Student: What surface of the target does the binder cover?

Tutor: A helical face of MntR, a transcriptional regulator from Alphaproteobacteria, where nonpolar side chains lie among acidic and basic ones.

Student: The target sequence is MTEHDTPPTEISPTEQAGRFARAREKQSMAILEDYVEMIGDLIAMHGEARVADIAERMGVAHPTATKAVARLKREGLATSRPYRGVFLTDKGEALANWVRVRHRTVVDLLIAVGVPQETAEADAEGIEHHVSRRTLKAFEAYLTDK

The starting design, a 63-residue minibinder, is MKREKIRKELKEEFQAIKAYVFFILRKIIEEAKKLGSEEEKKARKLMLKGYDLADEIEKILDQ

In silico complex, binder last:
């Protein structure tokens, strides 16, 4: 008889709800990270980030982008001015810079284990928001020794 | 209370500087890739040192 033959232990409703709450928070944070990165890109490319342009590039309706920007402002990640568009705070710029670093590390790791470039870019977008800093450090250590 | 506010502000300033430093280190890795595997390895060692330094600074700031 092996330990794999025992039935799984049922988790409590509270534990299960906690797992879903953490997953929702991670997804909510991933959305913020995407908006922050997009705003940074628009400023770098065009000198400004207007809500209409953010909505277009994110593929969402204008009211959805407006709500996202309002949330960024509440989190201290962005500010806005009439006729001037959306700007990142120092905290927002730091997040955008970090997201870009994380993306490249994840892509490099995927390529190193044999994933083709185009697939690695796409897959990194899907998983990078869930990769911890501790894991990223381990990825970099692995990449250094290759 | 005043010490707590100053510590919080210092942590926030460090997070911004840390993110910028890692961003620059990443750019150095990308340039080093063009030069060859030995240069890339050296650049990645700098990134690892960056992680180590950040970890140590944050330990101090969290005390």
């Amino acid at each position: 008889m092996t330990e794999h033959d025992t039935p799984p232990t049922e988790i409590s409703p509270t534990e299960q709800a906690g797992r879903f709450a953490r997953a929702r928070e991670k997804q909510s944070m991933a959305i913020l990270e995407d908006y922050v990165e997009m705003i940074g890109d628009l400023i770098a490319m065009h000198g400004e980030a207007r809500v209409a342009d953010i909505a277009e590039r994110m593929g969402v309706a204008h009211p959805t982008a407006t709500k996202a920007v309002a949330r960024l402002k509440r989190e201290g990640l962005a500010t806005s001015r009439p006729y001037r568009g959306v700007f990142l705070t120092d905290k927002g710029e730091a997040l955008a810079n970090w997201v870009r670093v994380r993306h490249r590390t994840v892509v490099d790791l995927l390529i190193a284990v044999g994933v083709p470039q185009e697939t690695a870019e796409a897959d990194a977008e899907g998983i990078e928001h869930h990769v911890s800093r501790r894991t990223l450090k381990a990825f970099e250590a692995y990449l250094t020794d290759k | 209370m005043k010490r707590e506010k100053i510590r919080k502000e210092l942590k926030e300033e460090f997070q911004a500087i840390k993110a910028y430093v890692f961003f620059i280190l990443r750019k150095i890795i990308e340039e080093a890739k063009k030069l060859g595997s030995e240069e890339e390895k050296k650049a990645r060692k700098l990134m690892l040192k960056g992680y180590d330094l950040a970890d140590e600074i944050e330990k101090i700031l969290d005390q």

Tutor: Every structure and binding effect here is computed, not measured. Each round changes the binder and is compared with the best design so far.

Student: The first round is F22S+L48H+Y51W. The binder's Phe22 rests on the target's Trp98 and Val101, Leu48 on Glu140, Ala141 and Thr144, and Tyr51 on Trp98, Arg133 and Lys137. Is binding gained or reduced?

Tutor: Reduced, by prediction. Ser22 only grazes its partners, His48 keeps just Ala141, and Trp51 trades Arg133 for Leu136 and Glu140. The binder's Asp55 and Glu58 also lose their salt bridges to Arg133. Thinner packing may contribute, but no single substitution can be blamed.

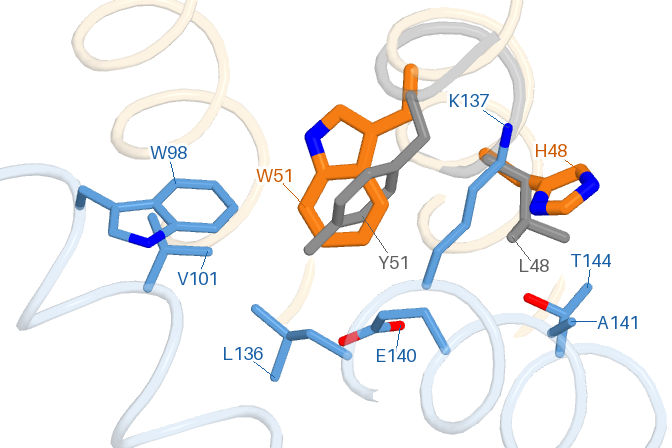
Y51W and L48H near target Trp98, Lys137 and Ala141, with old side chains gray, new ones orange and target residues blue. Throughout, dashed lines are the polar contacts of just the one model drawn; the description keeps to bonds found in a majority of the models.

Student: In F23E+R26H+L48R, Leu48 changes along with Phe23, which contacts the target's Asn97 and Arg100, and Arg26, which lies against Val101 and Arg104 and pairs with Asp108 and Glu140. How does binding shift, if at all?

Tutor: It shifts sharply downward in the prediction, leaving no reliable binding arrangement. Putting charges at two hydrophobic packing positions could be costly, though the three effects can't be separated.

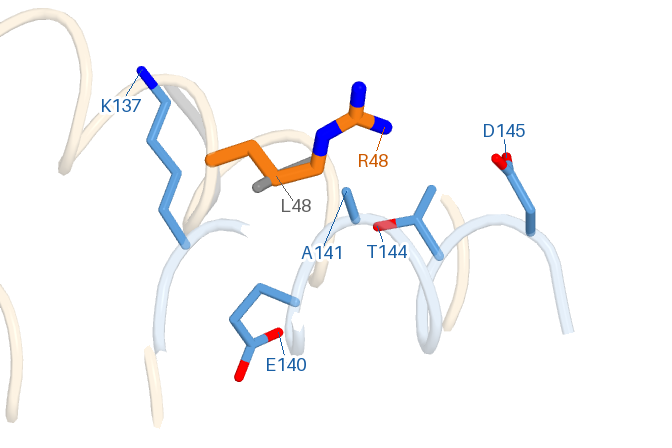
L48R beside target Glu140, Ala141 and Thr144.

Student: Does F14H+Y20E+K41N damage binding? Phe14 has no lasting contact, while Tyr20 brushes the target's Asn97 and Lys41 its Thr144.

Tutor: It doesn't; predicted binding is about level. His14 and Glu20 make no consistent contact, and Asn41 skims Thr144 and Asp145. These positions seem peripheral here.

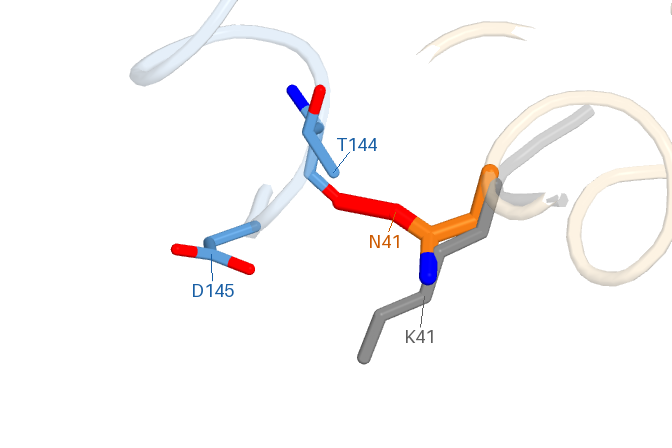
K41N near target Thr144 and Asp145.

Student: R26K alone swaps the arginine paired with the target's Asp108 and Glu140 for another base. Is that a gain or a reduction?

Tutor: A predicted reduction. Lys26 keeps the packing and both salt bridges, and even adds a hydrogen bond to Thr105, so the contacts don't explain the loss.

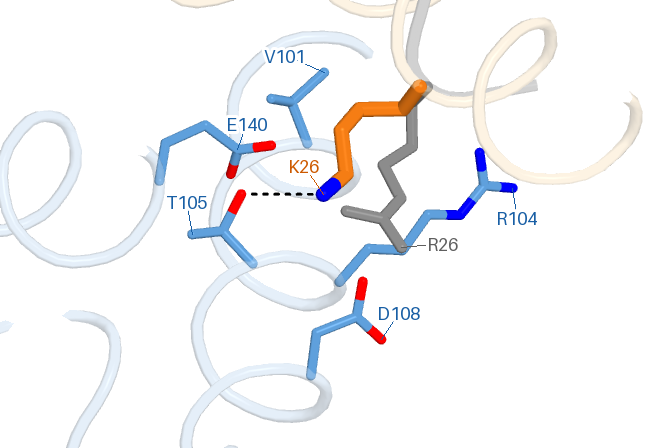
R26K among target Val101, Arg104, Thr105, Asp108 and Glu140.

Student: Y51R replaces the ring lying against the target's Trp98, Arg133 and Lys137. Which way, if any, does binding move?

Tutor: Steeply downward, as modelled, with no dependable placement of the binder. Arginine probably sacrifices aromatic packing while bringing positive charge between two basic target residues.

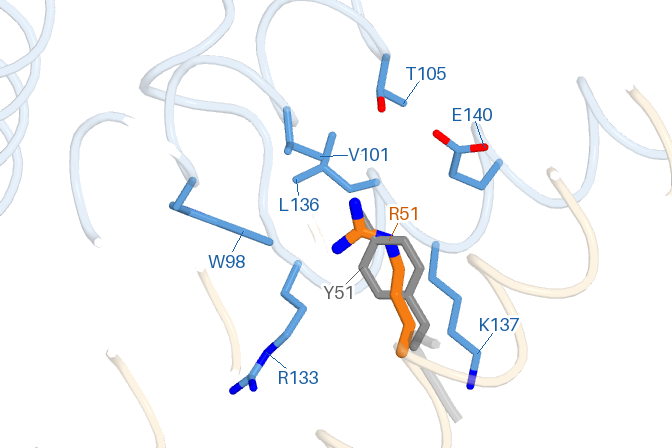
Y51R near target Trp98, Arg133 and Lys137.

Student: R44E+Y51I+D55N changes that tyrosine too. Arg44 pairs with the target's Asp108 and Glu140 and touches Leu143 and Thr144; Asp55 pairs with Arg133 and Lys137. Assess whether this harms binding.

Tutor: It does; predicted binding suffers badly, and the complex is uncertain. Glu44 would face two acids, Ile51 lacks the ring, and Asn55 lacks the charge. Any of these could matter.

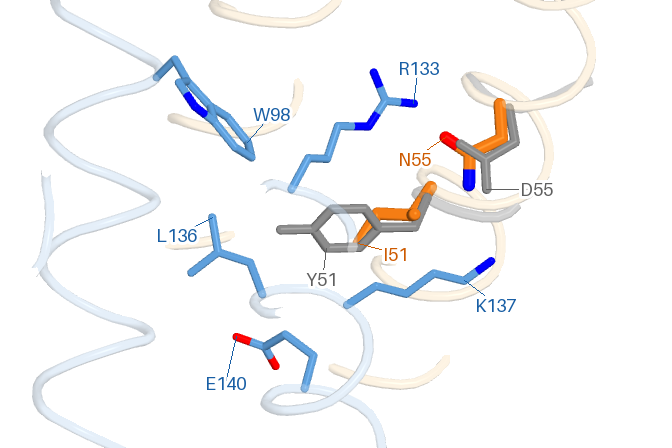
Y51I and D55N, laid onto the earlier design's pose, near target Trp98, Arg133 and Lys137.

Student: R44P changes only the arginine bridging the target's Asp108 and Glu140. Is binding gained or reduced?

Tutor: Greatly reduced in the model, which finds no convincing fit. Proline cannot form those salt bridges and may also distort the binder's second helix, so charge and backbone effects are entangled.

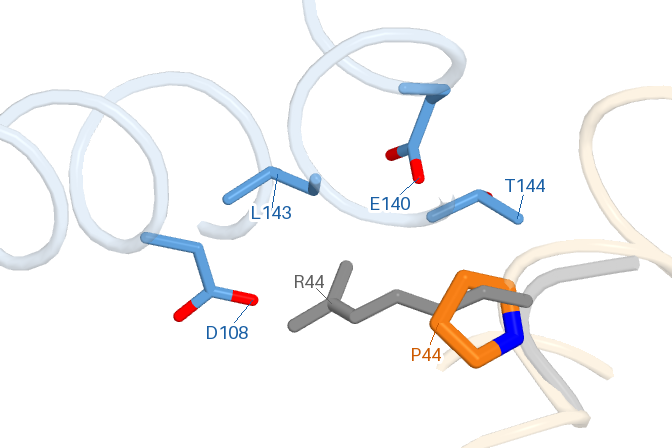
R44P near target Asp108, Glu140, Leu143 and Thr144.

Student: E30M removes an acid close to the target's Asp108, also an acid. Does binding shift?

Tutor: It is predicted to shift downward. Met30 only brushes Arg104. Removing a like charge would ordinarily help, and the contacts leave this result unexplained.

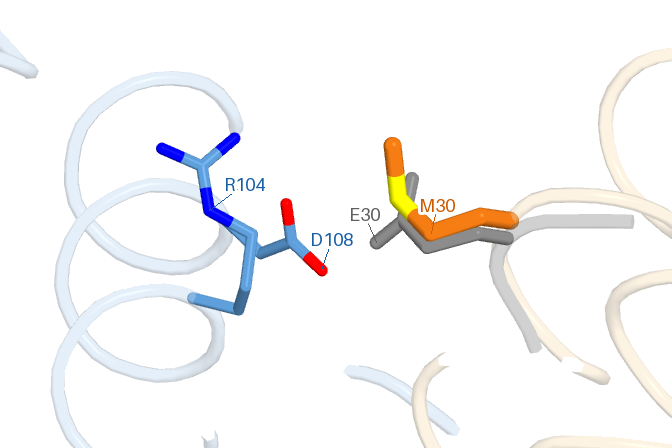
E30M near target Arg104 and Asp108.

Student: Take Q15N+D52E+E58P. Gln15 grazes the target's Ala94, Asp52 pairs with Lys137, and Glu58 with Arg133. Is binding damaged?

Tutor: No, computed binding holds about steady. Asn15 and Pro58 have no regular partners and Glu52 hardly reaches Lys137, while the binder's Tyr51 picks up Leu136. Those two salt bridges may be dispensable, or their loss offset.

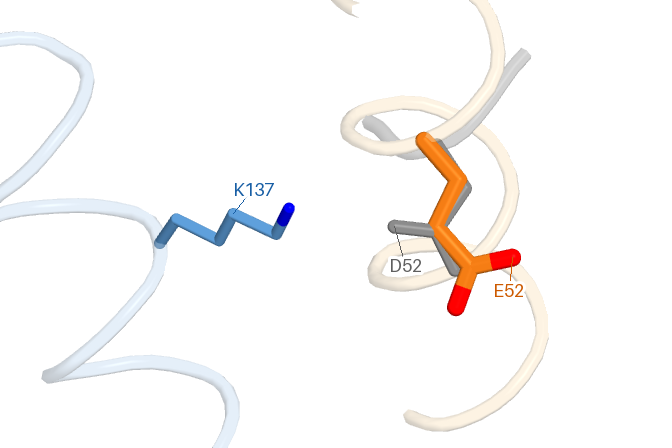
D52E beside target Lys137.

Student: Y20E by itself replaces the tyrosine skimming the target's Asn97. Gain or reduction?

Tutor: Neither; the prediction is essentially unchanged. Glu20 makes no lasting contact, suggesting that the ring contributes little in this design.

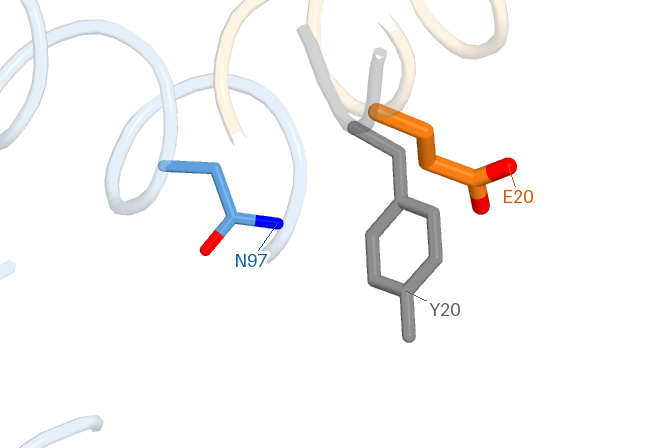
Y20E near target Asn97.

Student: K18M replaces a lysine close to the target's Arg133. Can you tell me how binding shifts, if it does?

Tutor: It shifts upward in the prediction, making this the best design so far. Met18 has no steady partner, but the binder's Tyr51 now also lies against Leu136 and Glu140. Relief of repulsion between two positive charges is a plausible cause.

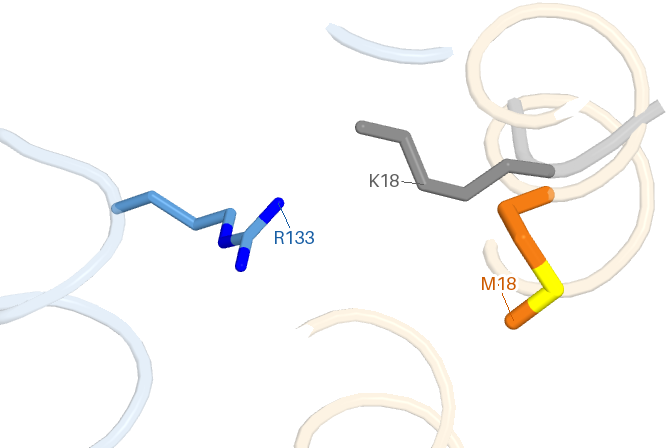
K18M near target Arg133.

Student: On that background comes A16I+F23Y+R26Q. Ala16 grazes the target's Ala94, Phe23 contacts Asn97 and Arg100, and Arg26 has its packing and two salt bridges. Does binding suffer?

Tutor: It doesn't; predicted binding improves, and all three carry forward. Ile16 settles against Lys91 and Ala94, Tyr23 adds Val101, and the binder's Tyr20 now rests on Ala94. Gln26 keeps Val101 and Arg104 without the salt bridges. Broader packing may be responsible, but the credit belongs to the set.

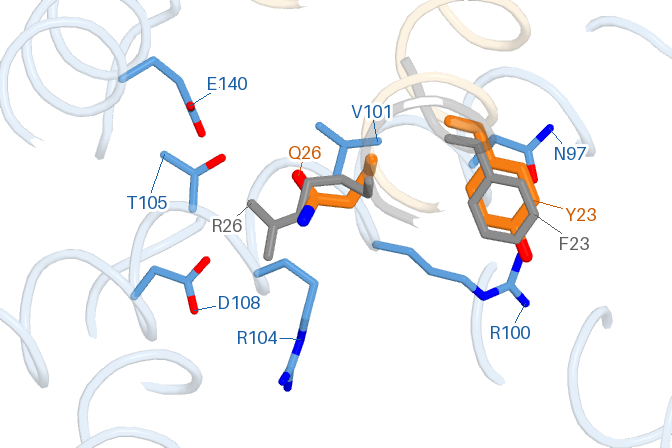
R26Q and F23Y near target Asn97, Arg100, Val101 and Arg104.

Student: In F22L+S37G+A54F, Phe22 starts against the target's Trp98 and Val101, Ser37 has no regular contact, and Ala54 brushes Arg133. Is binding gained or reduced?

Tutor: The model has it reduced. Leu22 keeps only Trp98, Gly37 stays clear, and Phe54 lies on Arg133. The binder's Tyr51 loses Leu136 and Glu140. Looser central packing could explain it, though the cause isn't isolated.

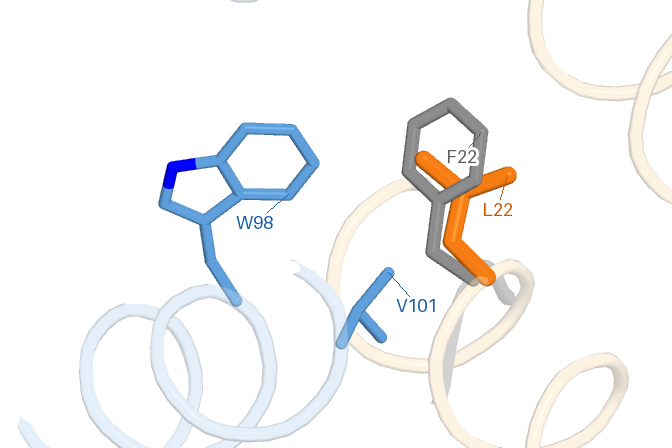
F22L beside target Trp98 and Val101.

Student: Y23L replaces the ring touching the target's Asn97, Arg100 and Val101. Is there any shift?

Tutor: No appreciable shift is predicted. Leu23 retains Asn97 and Val101, and the binder's Tyr20 gains Asn97. A sizeable nonpolar side chain seems sufficient here, so Tyr23 stays without being essential.

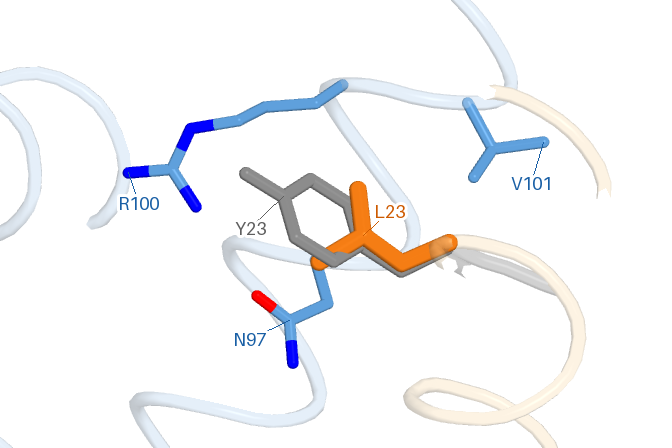
Y23L near target Asn97, Arg100 and Val101.

Student: Assess whether F22V, replacing the ring on the target's Trp98 and Val101, damages binding.

Tutor: It does; computed binding suffers. Val22 still touches both, but the binder's Tyr51 loses Leu136. Valine probably fills the space less well and suits a helix less. The losses with the serine and leucine variants fit a preference for the large ring.

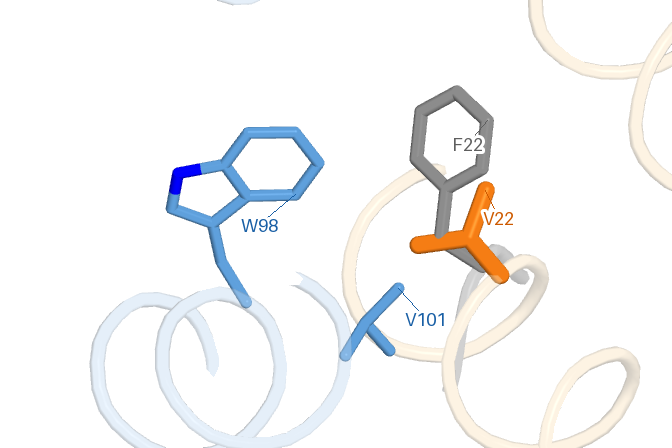
F22V beside target Trp98 and Val101.

Student: A19G removes a methyl group resting on the target's Ala94. Does binding gain or lose?

Tutor: Neither, by prediction. Gly19 lightly meets Ala94, Asn97 and Trp98, so the methyl apparently adds little.

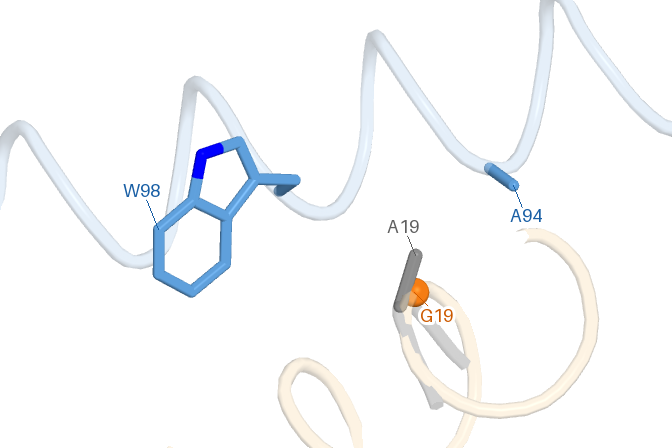
A19G near target Ala94 and Trp98.

Student: Y23F restores phenylalanine where tyrosine meets the target's Asn97, Arg100 and Val101. How does binding move, if at all?

Tutor: It stays about the same in the model. Phe23 keeps all three contacts, although the binder's Gln26 loses Val101. The hydroxyl seems unimportant, pointing to A16I, R26Q or both for their round's gain.

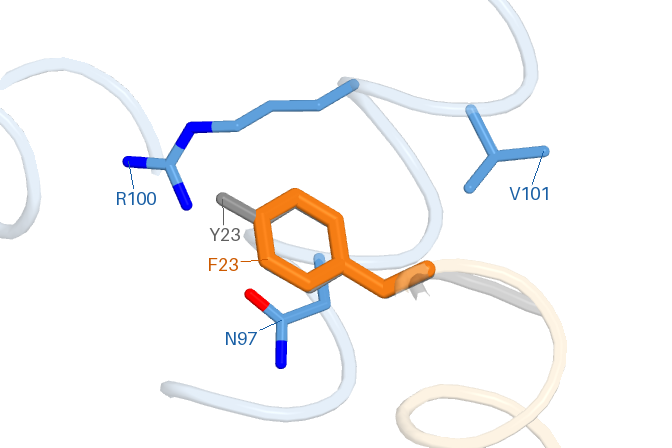
Y23F near target Asn97, Arg100 and Val101.

Student: Y20N replaces a tyrosine that by now lies against the target's Glu93 and Ala94. Does it damage binding?

Tutor: It doesn't; predicted binding improves, and the substitution is kept. Asn20 hydrogen-bonds to Asn97. A short amide may suit that neighbor better than a bulky ring. Glutamate made no such bond and brought no gain, though on an earlier background.

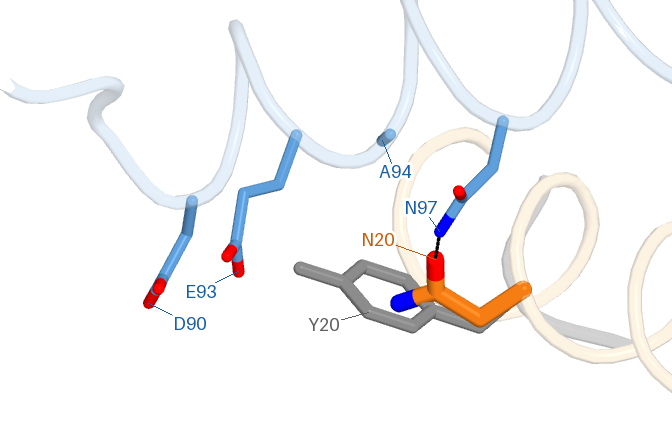
Y20N near target Asp90, Glu93, Ala94 and Asn97.

Student: Which design is best overall?

Tutor: The one carrying A16I+K18M+Y20N+F23Y+R26Q, with a confidently modelled interface and far better predicted binding than the start. Its sequence is MKREKIRKELKEEFQIIMANVFYILQKIIEEAKKLGSEEEKKARKLMLKGYDLADEIEKILDQ

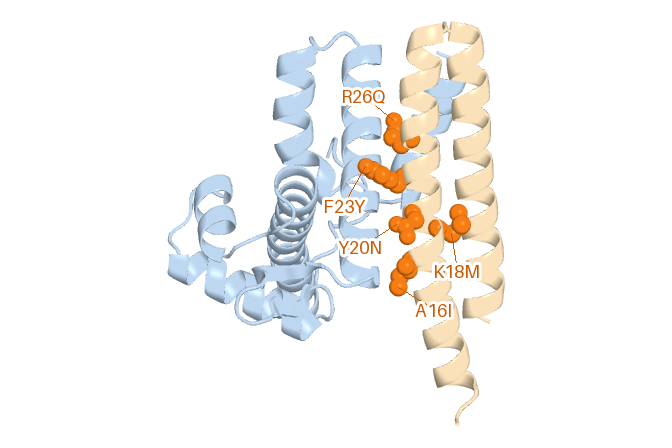
The final complex, with the target pale blue, the binder pale orange and side chains that differ from the start as orange spheres.

Student: What does this target want from a binder?

Tutor: The predictions favor an aromatic center, with binder Phe22 on the target's Trp98 and Val101, and binder Tyr51 between Trp98, Arg133 and Lys137. They also favor keeping binder Arg44 opposite the target's Asp108 and Glu140. Binder Leu48 and Asp55 look worth retaining, though they change only in combinations.

Along the first helix, the favored binder has a neutral residue at 18, asparagine at 20 to reach the target's Asn97, and tyrosine, phenylalanine or leucine at 23. Ile16 and Gln26 are supported together.

In the binder, the predictions argue against smaller side chains at 22, arginine at 51, proline at 44, lysine at 26 and methionine at 30. Those last two show that an extra hydrogen bond or the removal of a like charge doesn't guarantee better predicted binding.